# Designing a small binder for ATP synthase subunit delta

How does a small helical protein grip a surface that is partly oily and partly charged? This site on ATP synthase subunit delta from Ornithobacterium rhinotracheale mixes nonpolar side chains with acids, bases and amides. A binder must cover the nonpolar parts without stranding polar groups away from water. All structures and binding outcomes here are computed predictions, not measurements.

Target sequence: MANYRVAKRYAKAFFEVLPSEKQEKAVQEMRDILKAFKASRDLKNFLSSPIISDEKKLNIAKSVFKDFTPETQNLVELLIQNGRAGNLKEVAKAIIERYRTINGIKKALISSAHPLSQEQLNAIVEKAQTSLGVSADKIEVVQKIDESLIGGFILRIDDTQFDASIKTRLNEIKQAFDTKKITSKI

Starting binder, 66 residues: DSEERREFFEIALQFAELLLSKAKKNPTPSRIENAREAISMAERYAENDEDKEKVRRLFEELRKLI

Folding the sequences together gives this model.
Amino acid sequence: MANYRVAKRYAKAFFEVLPSEKQEKAVQEMRDILKAFKASRDLKNFLSSPIISDEKKLNIAKSVFKDFTPETQNLVELLIQNGRAGNLKEVAKAIIERYRTINGIKKALISSAHPLSQEQLNAIVEKAQTSLGVSADKIEVVQKIDESLIGGFILRIDDTQFDASIKTRLNEIKQAFDTKKITSKI
Amino acid sequence: DSEERREFFEIALQFAELLLSKAKKNPTPSRIENAREAISMAERYAENDEDKEKVRRLFEELRKLI
């Protein structure tokens, strides 16, 4: 609870000093930070450790993020100086979310039992674009594998969900894509 | 809400102090401008005389780098 609130405030402050032309690069760097945390439990544990000094955290952070923009490096340093190094993951998420909000970008989560081909993903996104009336550059696709789905996929955008995973409705789902009506599901 | 504004001012002030510290160590035009923008952000959210005095001192320190 406190981590989420704090992260949103750091994200706001970051964007207030960030030049608008640098927004896309900064957001990509936030995605890279999230990727680094997924790839390295040691990095997460290091930044979160109450035993490791801020000076040591700063030295390692300068090495790890040396090729990042000064704006991102300044953010990481600020978090360390404020005893908030353990919040870096949530701050990165909050920055990405704020970027999406500012730019009207919709996150399209596609869940499937097996990886979808790029052609299948493009087809799903194209139908969603037409149904929602948004351009391709305003949709960010995130694919998730959920083997508990027997077949098909689930598309979620904002609070709207289109579930094409129900076996008995495969033929009806083909027609549902043509109907272009997206409603909240109970 | 006044608690959220107070917390944001403190974060903004800390950004300003960090960026000013960096400009003091190596006063490039880019660092000076980044510090000035951060101090201006803190100024926008200053609510009382103590806040405004802190911001004014940061601007004074920044001007010494020019």
């Amino acid at each position: 609870m406190a981590n989420y609130r704090v992260a949103k405030r750091y994200a706001k402050a970051f964007f207030e000093v960030l030049p608008s032309e640098k927004q896309e690069k900064a957001v990509q760097e936030m995605r890279d930070i999230l990727k680094a945390f997924k790839a390295s439990r040691d990095l997460k544990n290091f930044l979160s450790s109450p035993i490791i000094s801020d000076e040591k955290k700063l030295n390692i952070a300068k090495s790890v993020f040396k090729d990042f923009t000064p704006e991102t490096q300044n953010l990481v340093e600020l978090l360390i100086q404020n005893g908030r190094a353990g919040n870096l993951k949530e701050v990165a998420k909050a920055i990405i979310e704020r970027y999406r909000t500012i730019n009207g970008i919709k996150k399209a989560l596609i869940s499937s039992a097996h990886p979808l081909s790029q052609e299948q993903l493009n087809a799903i996104v194209e139908k969603a674009q037409t149904s929602l009336g948004v351009s391709a550059d305003k949709i960010e696709v995130v694919q998730k594998i959920d083997e508990s789905l027997i077949g098909g996929f689930i598309l979620r955008i904002d609070d709207t969900q289109f579930d094409a995973s129900i076996k008995t409705r495969l033929n009806e789902i083909k027609q549902a894509f043509d109907t272009k009506k997206i409603t909240s599901k109970i | 809400d006044s608690e959220e504004r107070r917390e944001f001012f403190e974060i903004a002030l800390q950004f300003a102090e960090l960026l000013l510290s960096k400009a003091k160590k190596n006063p490039t035009p880019s660092r000076i401008e980044n510090a000035r923008e951060a101090i201006s952000m803190a100024e926008r959210y200053a609510e009382n005389d103590e806040d405004k005095e802190k911001v004014r001192r940061l601007f004074e320190e920044l001007r010494k780098l020019i």

Each trial edits the running best, which is initially this starting binder. Edited residues always belong to the binder.

## Trial 1: Glu4Gln/Phe15Met

In the binder's first helix, Glu4 forms a salt bridge with target Arg9, and Phe15 rests against target Ala13, Leu75 and Leu78. Does binding get better or worse with Glu4Gln/Phe15Met?

Prediction: Much worse, most likely.

The variant cannot be placed reliably on the target. Losing either the charge or the rigid ring could be responsible.

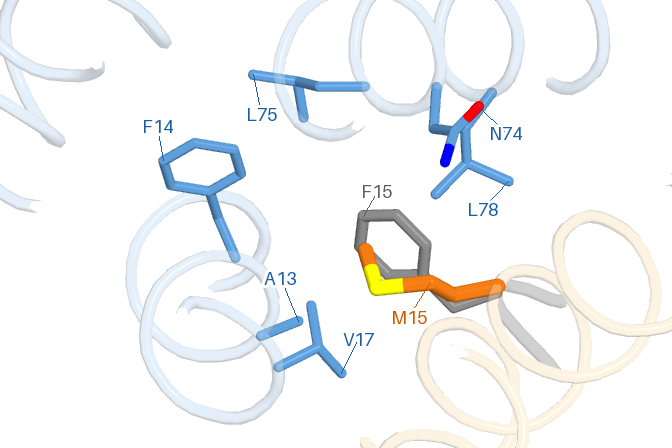
Phe15Met with target Ala13, Leu75 and Leu78; close-ups show the old side chain in gray, the new in orange and target residues in blue. Only one of the repeated predictions is pictured each time, with dashes for its possible hydrogen bonds; the description keeps to bonds found in a majority of the models.

## Trial 2: Asn34Arg

Asn34, in the second helix, has no lasting contact with the target. Should Asn34Arg be considered a gain-of-binding variant?

Prediction: Yes, it gains a great deal and becomes the running best.

Arg34 hydrogen-bonds to the backbone of target Val17 and lies against target Pro19. Its length probably lets it reach surface that asparagine cannot.

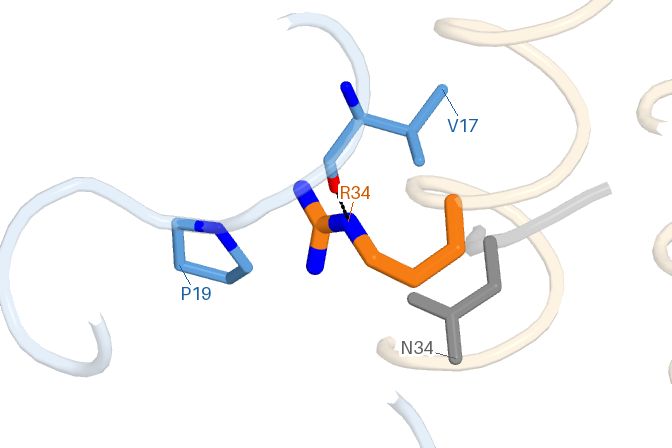
Asn34Arg with target Val17 and Pro19.

## Trial 3: Ala12Ile

Ala12, in the first helix, makes no steady target contact. Where does Ala12Ile land relative to the running best?

Prediction: Below it.

Ile12 meets target Ala13 and Glu16, but binder Phe8, Leu19 and Met41 lose contacts. The added bulk may shift how the binder sits.

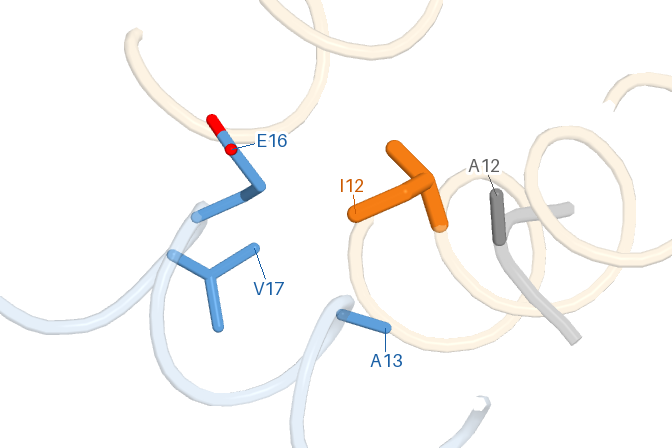
Ala12Ile with target Ala13, Glu16 and Val17.

## Trial 4: Met41Lys

Met41 reaches from the second helix to target Ala13 and Glu16. Does Met41Lys strengthen, weaken or preserve binding?

Prediction: It weakens binding, by this estimate.

Lys41 forms a salt bridge and a backbone hydrogen bond with target Glu16, but leaves Ala13, and binder Arg34 loses its hydrogen bond. The new charge pair apparently does not repay those losses.

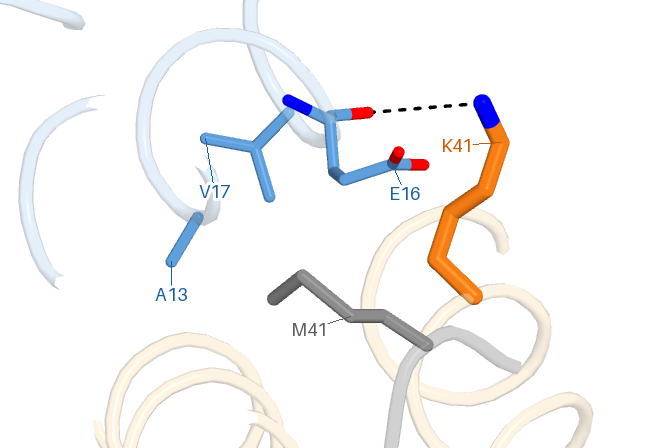
Met41Lys with target Ala13, Glu16 and Val17.

## Trial 5: Glu7Asp/Phe15Val

Glu7 pairs with target Arg9, while Phe15 now touches target Ala13, Phe14, Val17 and Leu78. True or false: Glu7Asp/Phe15Val makes a weaker binder.

Prediction: True, far weaker.

No dependable bound structure emerges. Valine is probably too small to cover the ring's nonpolar patch, though the shortened acid may contribute.

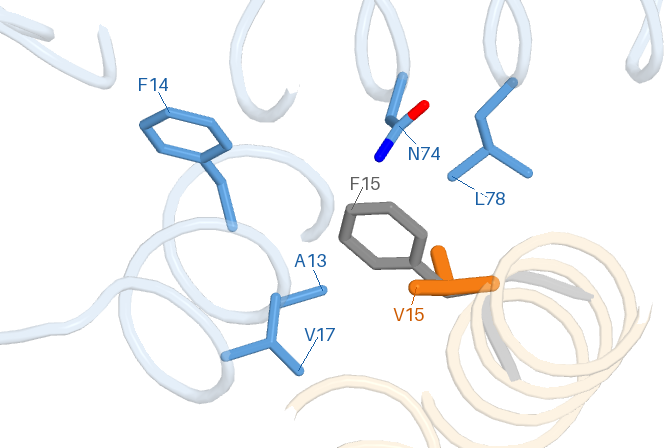
Phe15Val laid onto the earlier design's pose, with target Ala13, Phe14, Val17 and Leu78.

## Trial 6: Glu4Asp/Lys22Leu

Glu4 pairs with target Arg5 and Arg9. Farther along the helix, binder Lys22 touches target Asn74 and pairs with target Glu77. Is binding better or worse with Glu4Asp/Lys22Leu?

Prediction: Most likely far worse.

The binder's position becomes uncertain. Aspartate has less reach and leucine has no charge, so salt bridges at both ends may suffer.

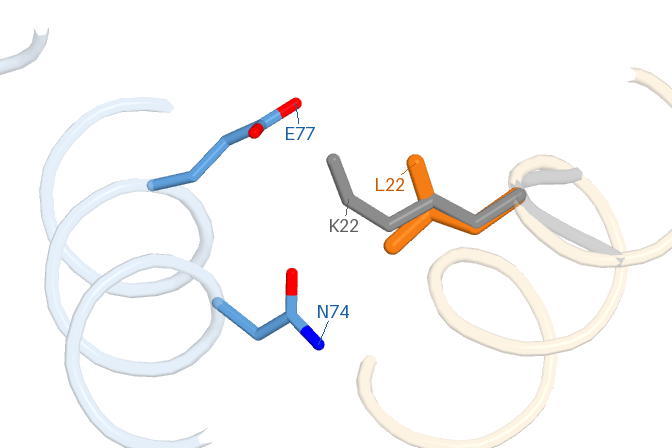
Lys22Leu laid onto the earlier design's pose, with target Asn74 and Glu77.

## Trial 7: Glu37Phe

Glu37, in the second helix, only grazes target Glu16 and Val17. Does Glu37Phe count as a gain of binding?

Prediction: No, it loses heavily.

No convincing complex is found. The old contacts do not explain this, although a bulky ring might crowd the interface.

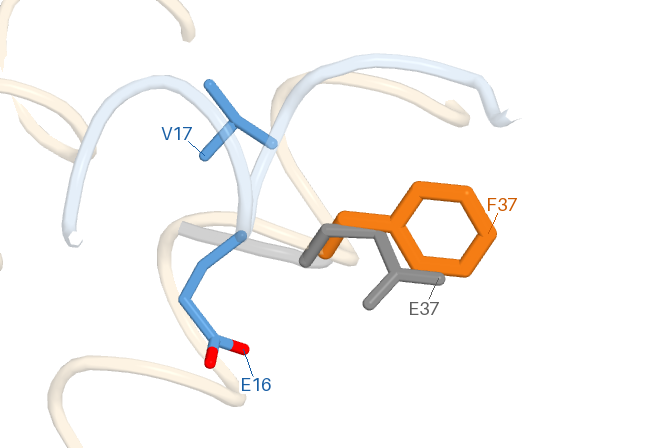
Glu37Phe with target Glu16 and Val17.

## Trial 8: Glu7Asp/Leu19Ile

Glu7 forms a salt bridge with target Arg9, and Leu19, late in the first helix, leans on target Asn74. Where does Glu7Asp/Leu19Ile fall against the running best?

Prediction: Below it.

Asp7 keeps the salt bridge, but Ile19 scarcely reaches Asn74. Binder Glu4 loses its bridge to Arg9, and binder Arg34 its hydrogen bond. Either edit could cause this shift.

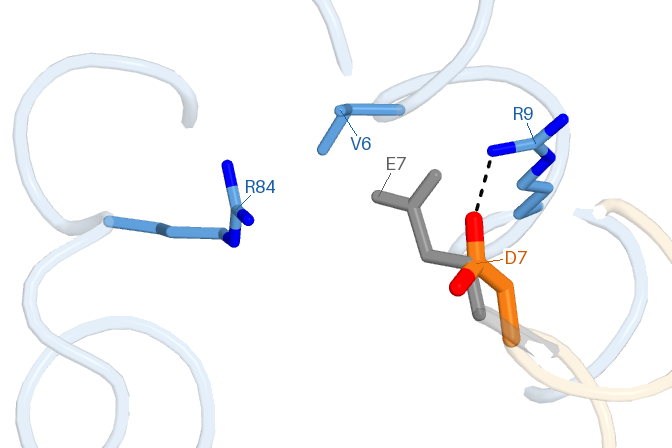
Glu7Asp with target Val6, Arg9 and Arg84.

## Trial 9: Leu18Val

Leu18, in the first helix, nestles against target Asn74, Glu77 and Leu78. What is your best estimate: does Leu18Val strengthen, weaken or preserve binding?

Prediction: It weakens binding sharply.

The variant finds no well-defined position. Valine is one carbon smaller and probably falls short of this surface.

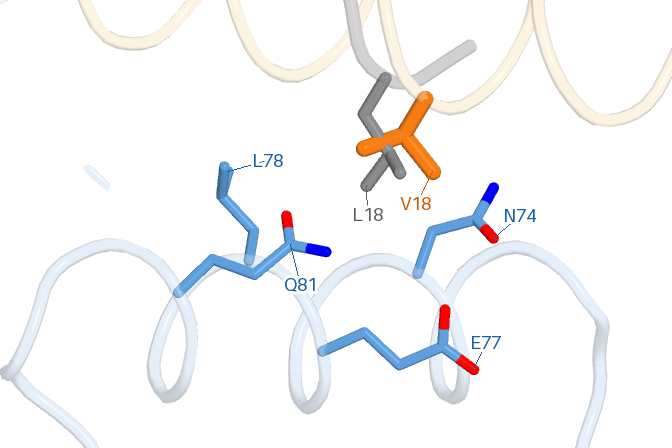
Leu18Val with target Asn74, Glu77, Leu78 and Gln81.

## Trial 10: Glu4Phe

Glu4 forms salt bridges with target Arg5 and Arg9. True or false: Glu4Phe weakens binding.

Prediction: True, by a wide margin.

The bound arrangement is no longer reliable. With Glu4 changed alone, the inference is more direct: these arginines seem to prefer an acid to an uncharged ring.

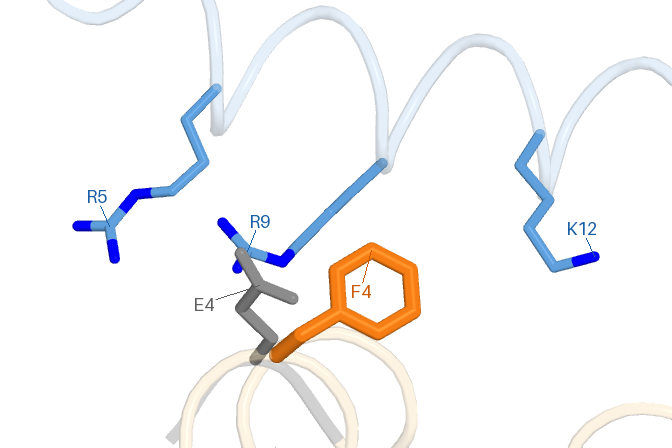
Glu4Phe with target Arg5, Arg9 and Lys12.

## Trial 11: Leu19Asn

Leu19 lies against target Asn74. Can you tell whether binding to the target improves or worsens with Leu19Asn?

Prediction: It worsens considerably, most likely.

No trustworthy placement results. Asparagine favors helices less than leucine does, and its amide may be costly to shield from water here.

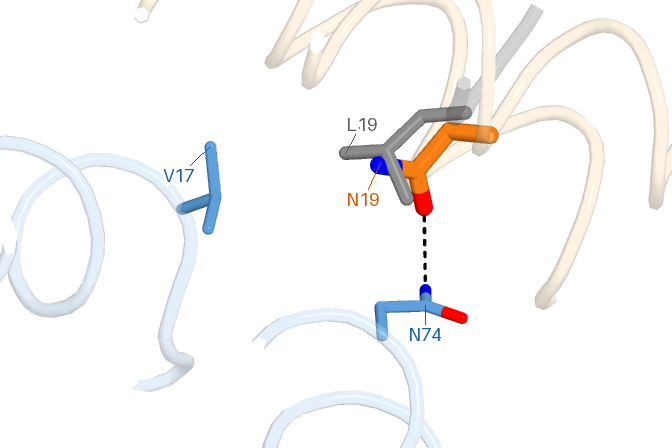
Leu19Asn with target Val17 and Asn74.

## Trial 12: Glu4Val/Met41Gln

Glu4 pairs with target Arg5 and Arg9, and Met41 covers target Ala13 and Glu16. Is Glu4Val/Met41Gln a gain-of-binding variant?

Prediction: No, it suffers a large loss.

The complex is left unresolved. Removing the acid could suffice, as trial 10 suggests, so the effect of the more polar Gln41 is unknown.

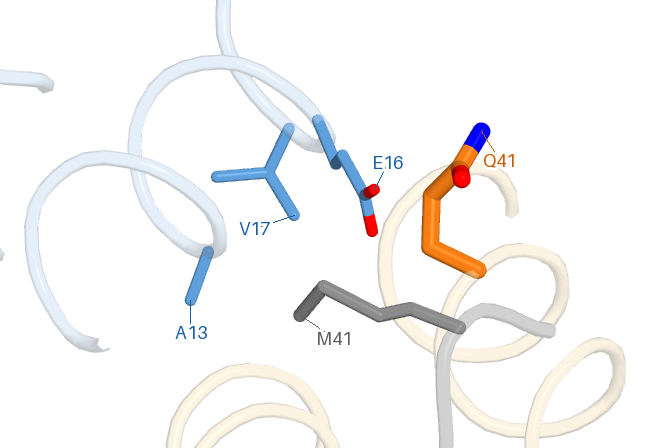
Met41Gln with target Ala13, Glu16 and Val17.

## Trial 13: Ile11Thr/Ala12Ile

In the first helix, Ile11 sits against target Arg9 and Tyr10, while Ala12 has no steady partner. Where does Ile11Thr/Ala12Ile land relative to the running best?

Prediction: Far above it, and both edits are carried forward.

Thr11 keeps those contacts and adds a hydrogen bond to Arg9, while Ile12 touches target Ala13. Binder Glu4 lets go of Arg9, and binder Glu3 and Glu7 pair with target Arg5.

Ala12Ile alone was unfavorable in trial 3, so threonine makes the difference when Ile12 is present. Its smaller, polar side chain may both suit the arginine and make room for its neighbor. Ile11Thr is never tried alone.

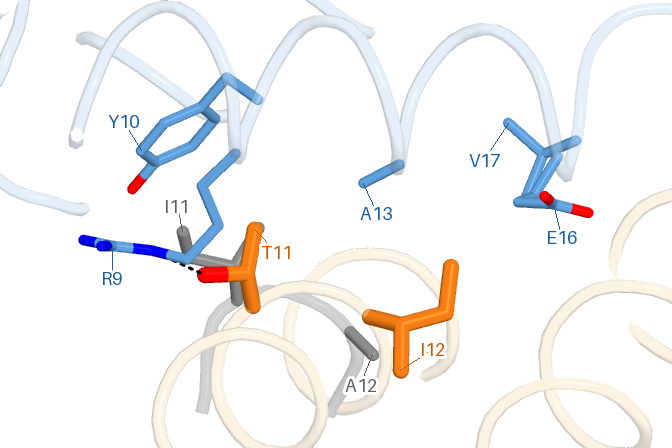
Ile11Thr/Ala12Ile with target Arg9, Tyr10, Ala13, Glu16 and Val17.

## Trial 14: Asp1Ser/Leu19Tyr

Asp1, at the binder's tip, has no steady target contact; Leu19 now touches target Val17 and Asn74. Would you expect Asp1Ser/Leu19Tyr to strengthen, weaken or preserve binding?

Prediction: It strengthens binding, and the variant becomes the running best.

Ser1 stays clear of the target, and Tyr19 retains only Asn74. Binder Ile12 moves from target Ala13 to Glu16 and Val17, and binder Gln14 reaches target Leu78. A better overall fit may explain the gain, but neither edit is isolated.

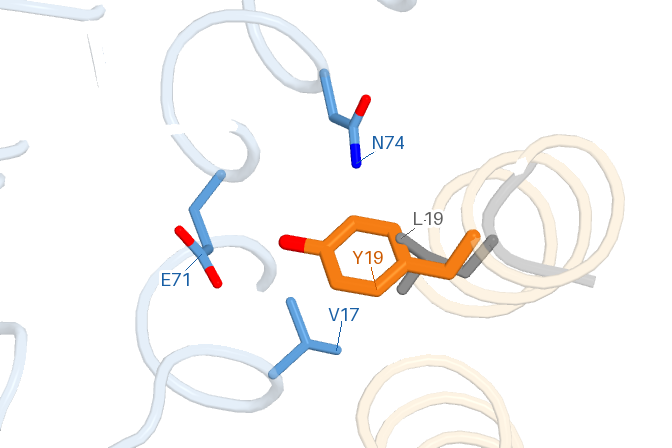
Leu19Tyr with target Val17, Glu71 and Asn74.

## Trial 15: Tyr19Ala/Ser40Thr

Tyr19 rests on target Asn74, while Ser40, in the second helix, has no lasting target contact. True or false: Tyr19Ala/Ser40Thr makes a weaker binder.

Prediction: False; binding barely shifts, and the running best stays.

Ala19 just brushes Asn74, and Thr40 finds no partner. Binder Lys22 gains a hydrogen bond to Asn74, and binder Arg34 trades target Pro19 for a salt bridge with target Glu71. These may compensate, and the ring appears dispensable.

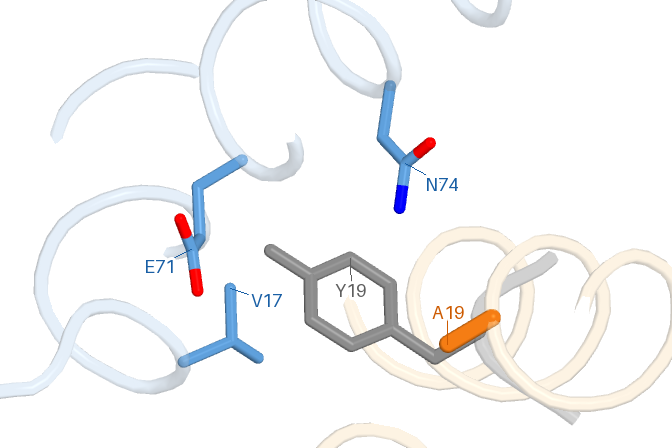
Tyr19Ala with target Val17, Glu71 and Asn74.

## Trial 16: Glu4Ala/Glu7Tyr

Glu4 now only skims target Arg5, while Glu7 holds a salt bridge with target Arg9. Does binding get better or worse with Glu4Ala/Glu7Tyr?

Prediction: Much worse, most likely.

The binder has no reliable placement. Two acids vanish from beside the arginines; Glu7 seems the costlier loss, though the pair cannot be separated.

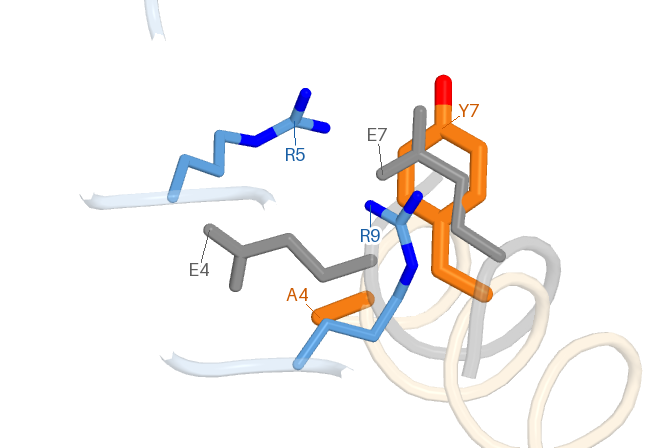
Glu4Ala/Glu7Tyr laid onto the earlier design's pose, with target Arg5 and Arg9.

## Trial 17: Phe15Trp

Phe15 now sits among target Tyr10, Ala13, Phe14, Val17, Leu75 and Leu78. Should Phe15Trp be considered a gain of binding?

Prediction: No, it loses binding.

Trp15 reaches target Asn74 but leaves Tyr10 and Ala13, and the contacts of binder Ile12 and Gln14 return toward their earlier pattern. The larger ring probably fits this hollow less snugly.

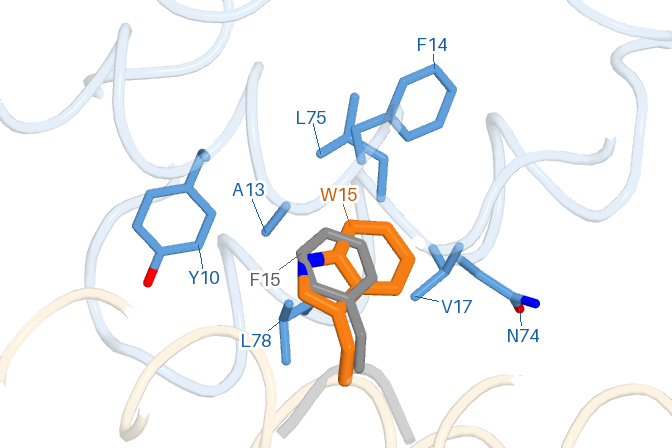
Phe15Trp with target Tyr10, Ala13, Phe14, Val17, Leu75 and Leu78.

## Trial 18: Leu18Ile/Tyr19Phe

Leu18 touches target Asn74, Glu77 and Leu78, and Tyr19 touches Asn74. Where does Leu18Ile/Tyr19Phe stand against the running best?

Prediction: On par, so neither edit is kept.

Ile18 adds target Gln81, and Phe19 adds target Val17 and Glu71, while binder Ile12, Gln14 and Phe15 each give up a partner. Gains and losses plausibly cancel. Isoleucine, unlike valine, preserves leucine's size.

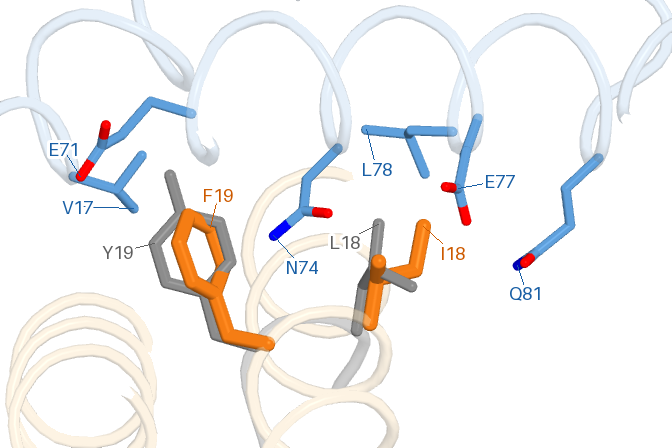
Leu18Ile/Tyr19Phe with target Val17, Glu71, Asn74, Glu77, Leu78 and Gln81.

## What this target wants

The overall best comes from trial 14 and carries Asp1Ser/Ile11Thr/Ala12Ile/Leu19Tyr/Asn34Arg. It is predicted to bind far better than the start, with a confidently modelled interface.

Final binder: SSEERREFFETILQFAELYLSKAKKNPTPSRIERAREAISMAERYAENDEDKEKVRRLFEELRKLI

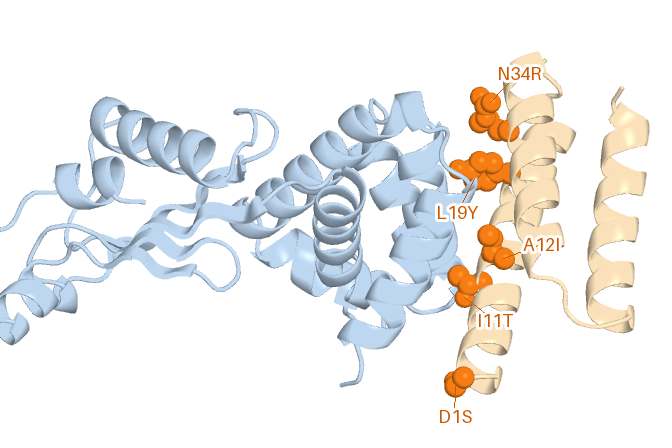
The final complex, with the target pale blue, the binder pale orange and side chains that differ from the start as orange spheres.

The predictions favor a closely fitted nonpolar center on the binder's first helix: phenylalanine at 15 and a leucine-sized side chain at 18, both against target Leu78. Isoleucine at 12 is favored when accompanied by threonine at 11, which hydrogen-bonds to target Arg9.

Around that center, they favor complementary charges: glutamates at binder positions 4 and 7 near the target's arginines, and lysine at 22 opposite target Glu77, although only position 4 is tested alone. On the second helix, they favor a long arginine at 34 reaching target Pro19, and methionine over lysine at 41.

Binder position 19 appears permissive, with tyrosine, phenylalanine and alanine comparable in the combinations tried. The predictions argue against asparagine there, valine at 18, tryptophan at 15, and phenylalanine at 4 or 37. Here, a new contact seems worth having only if the rest of the interface can accommodate it.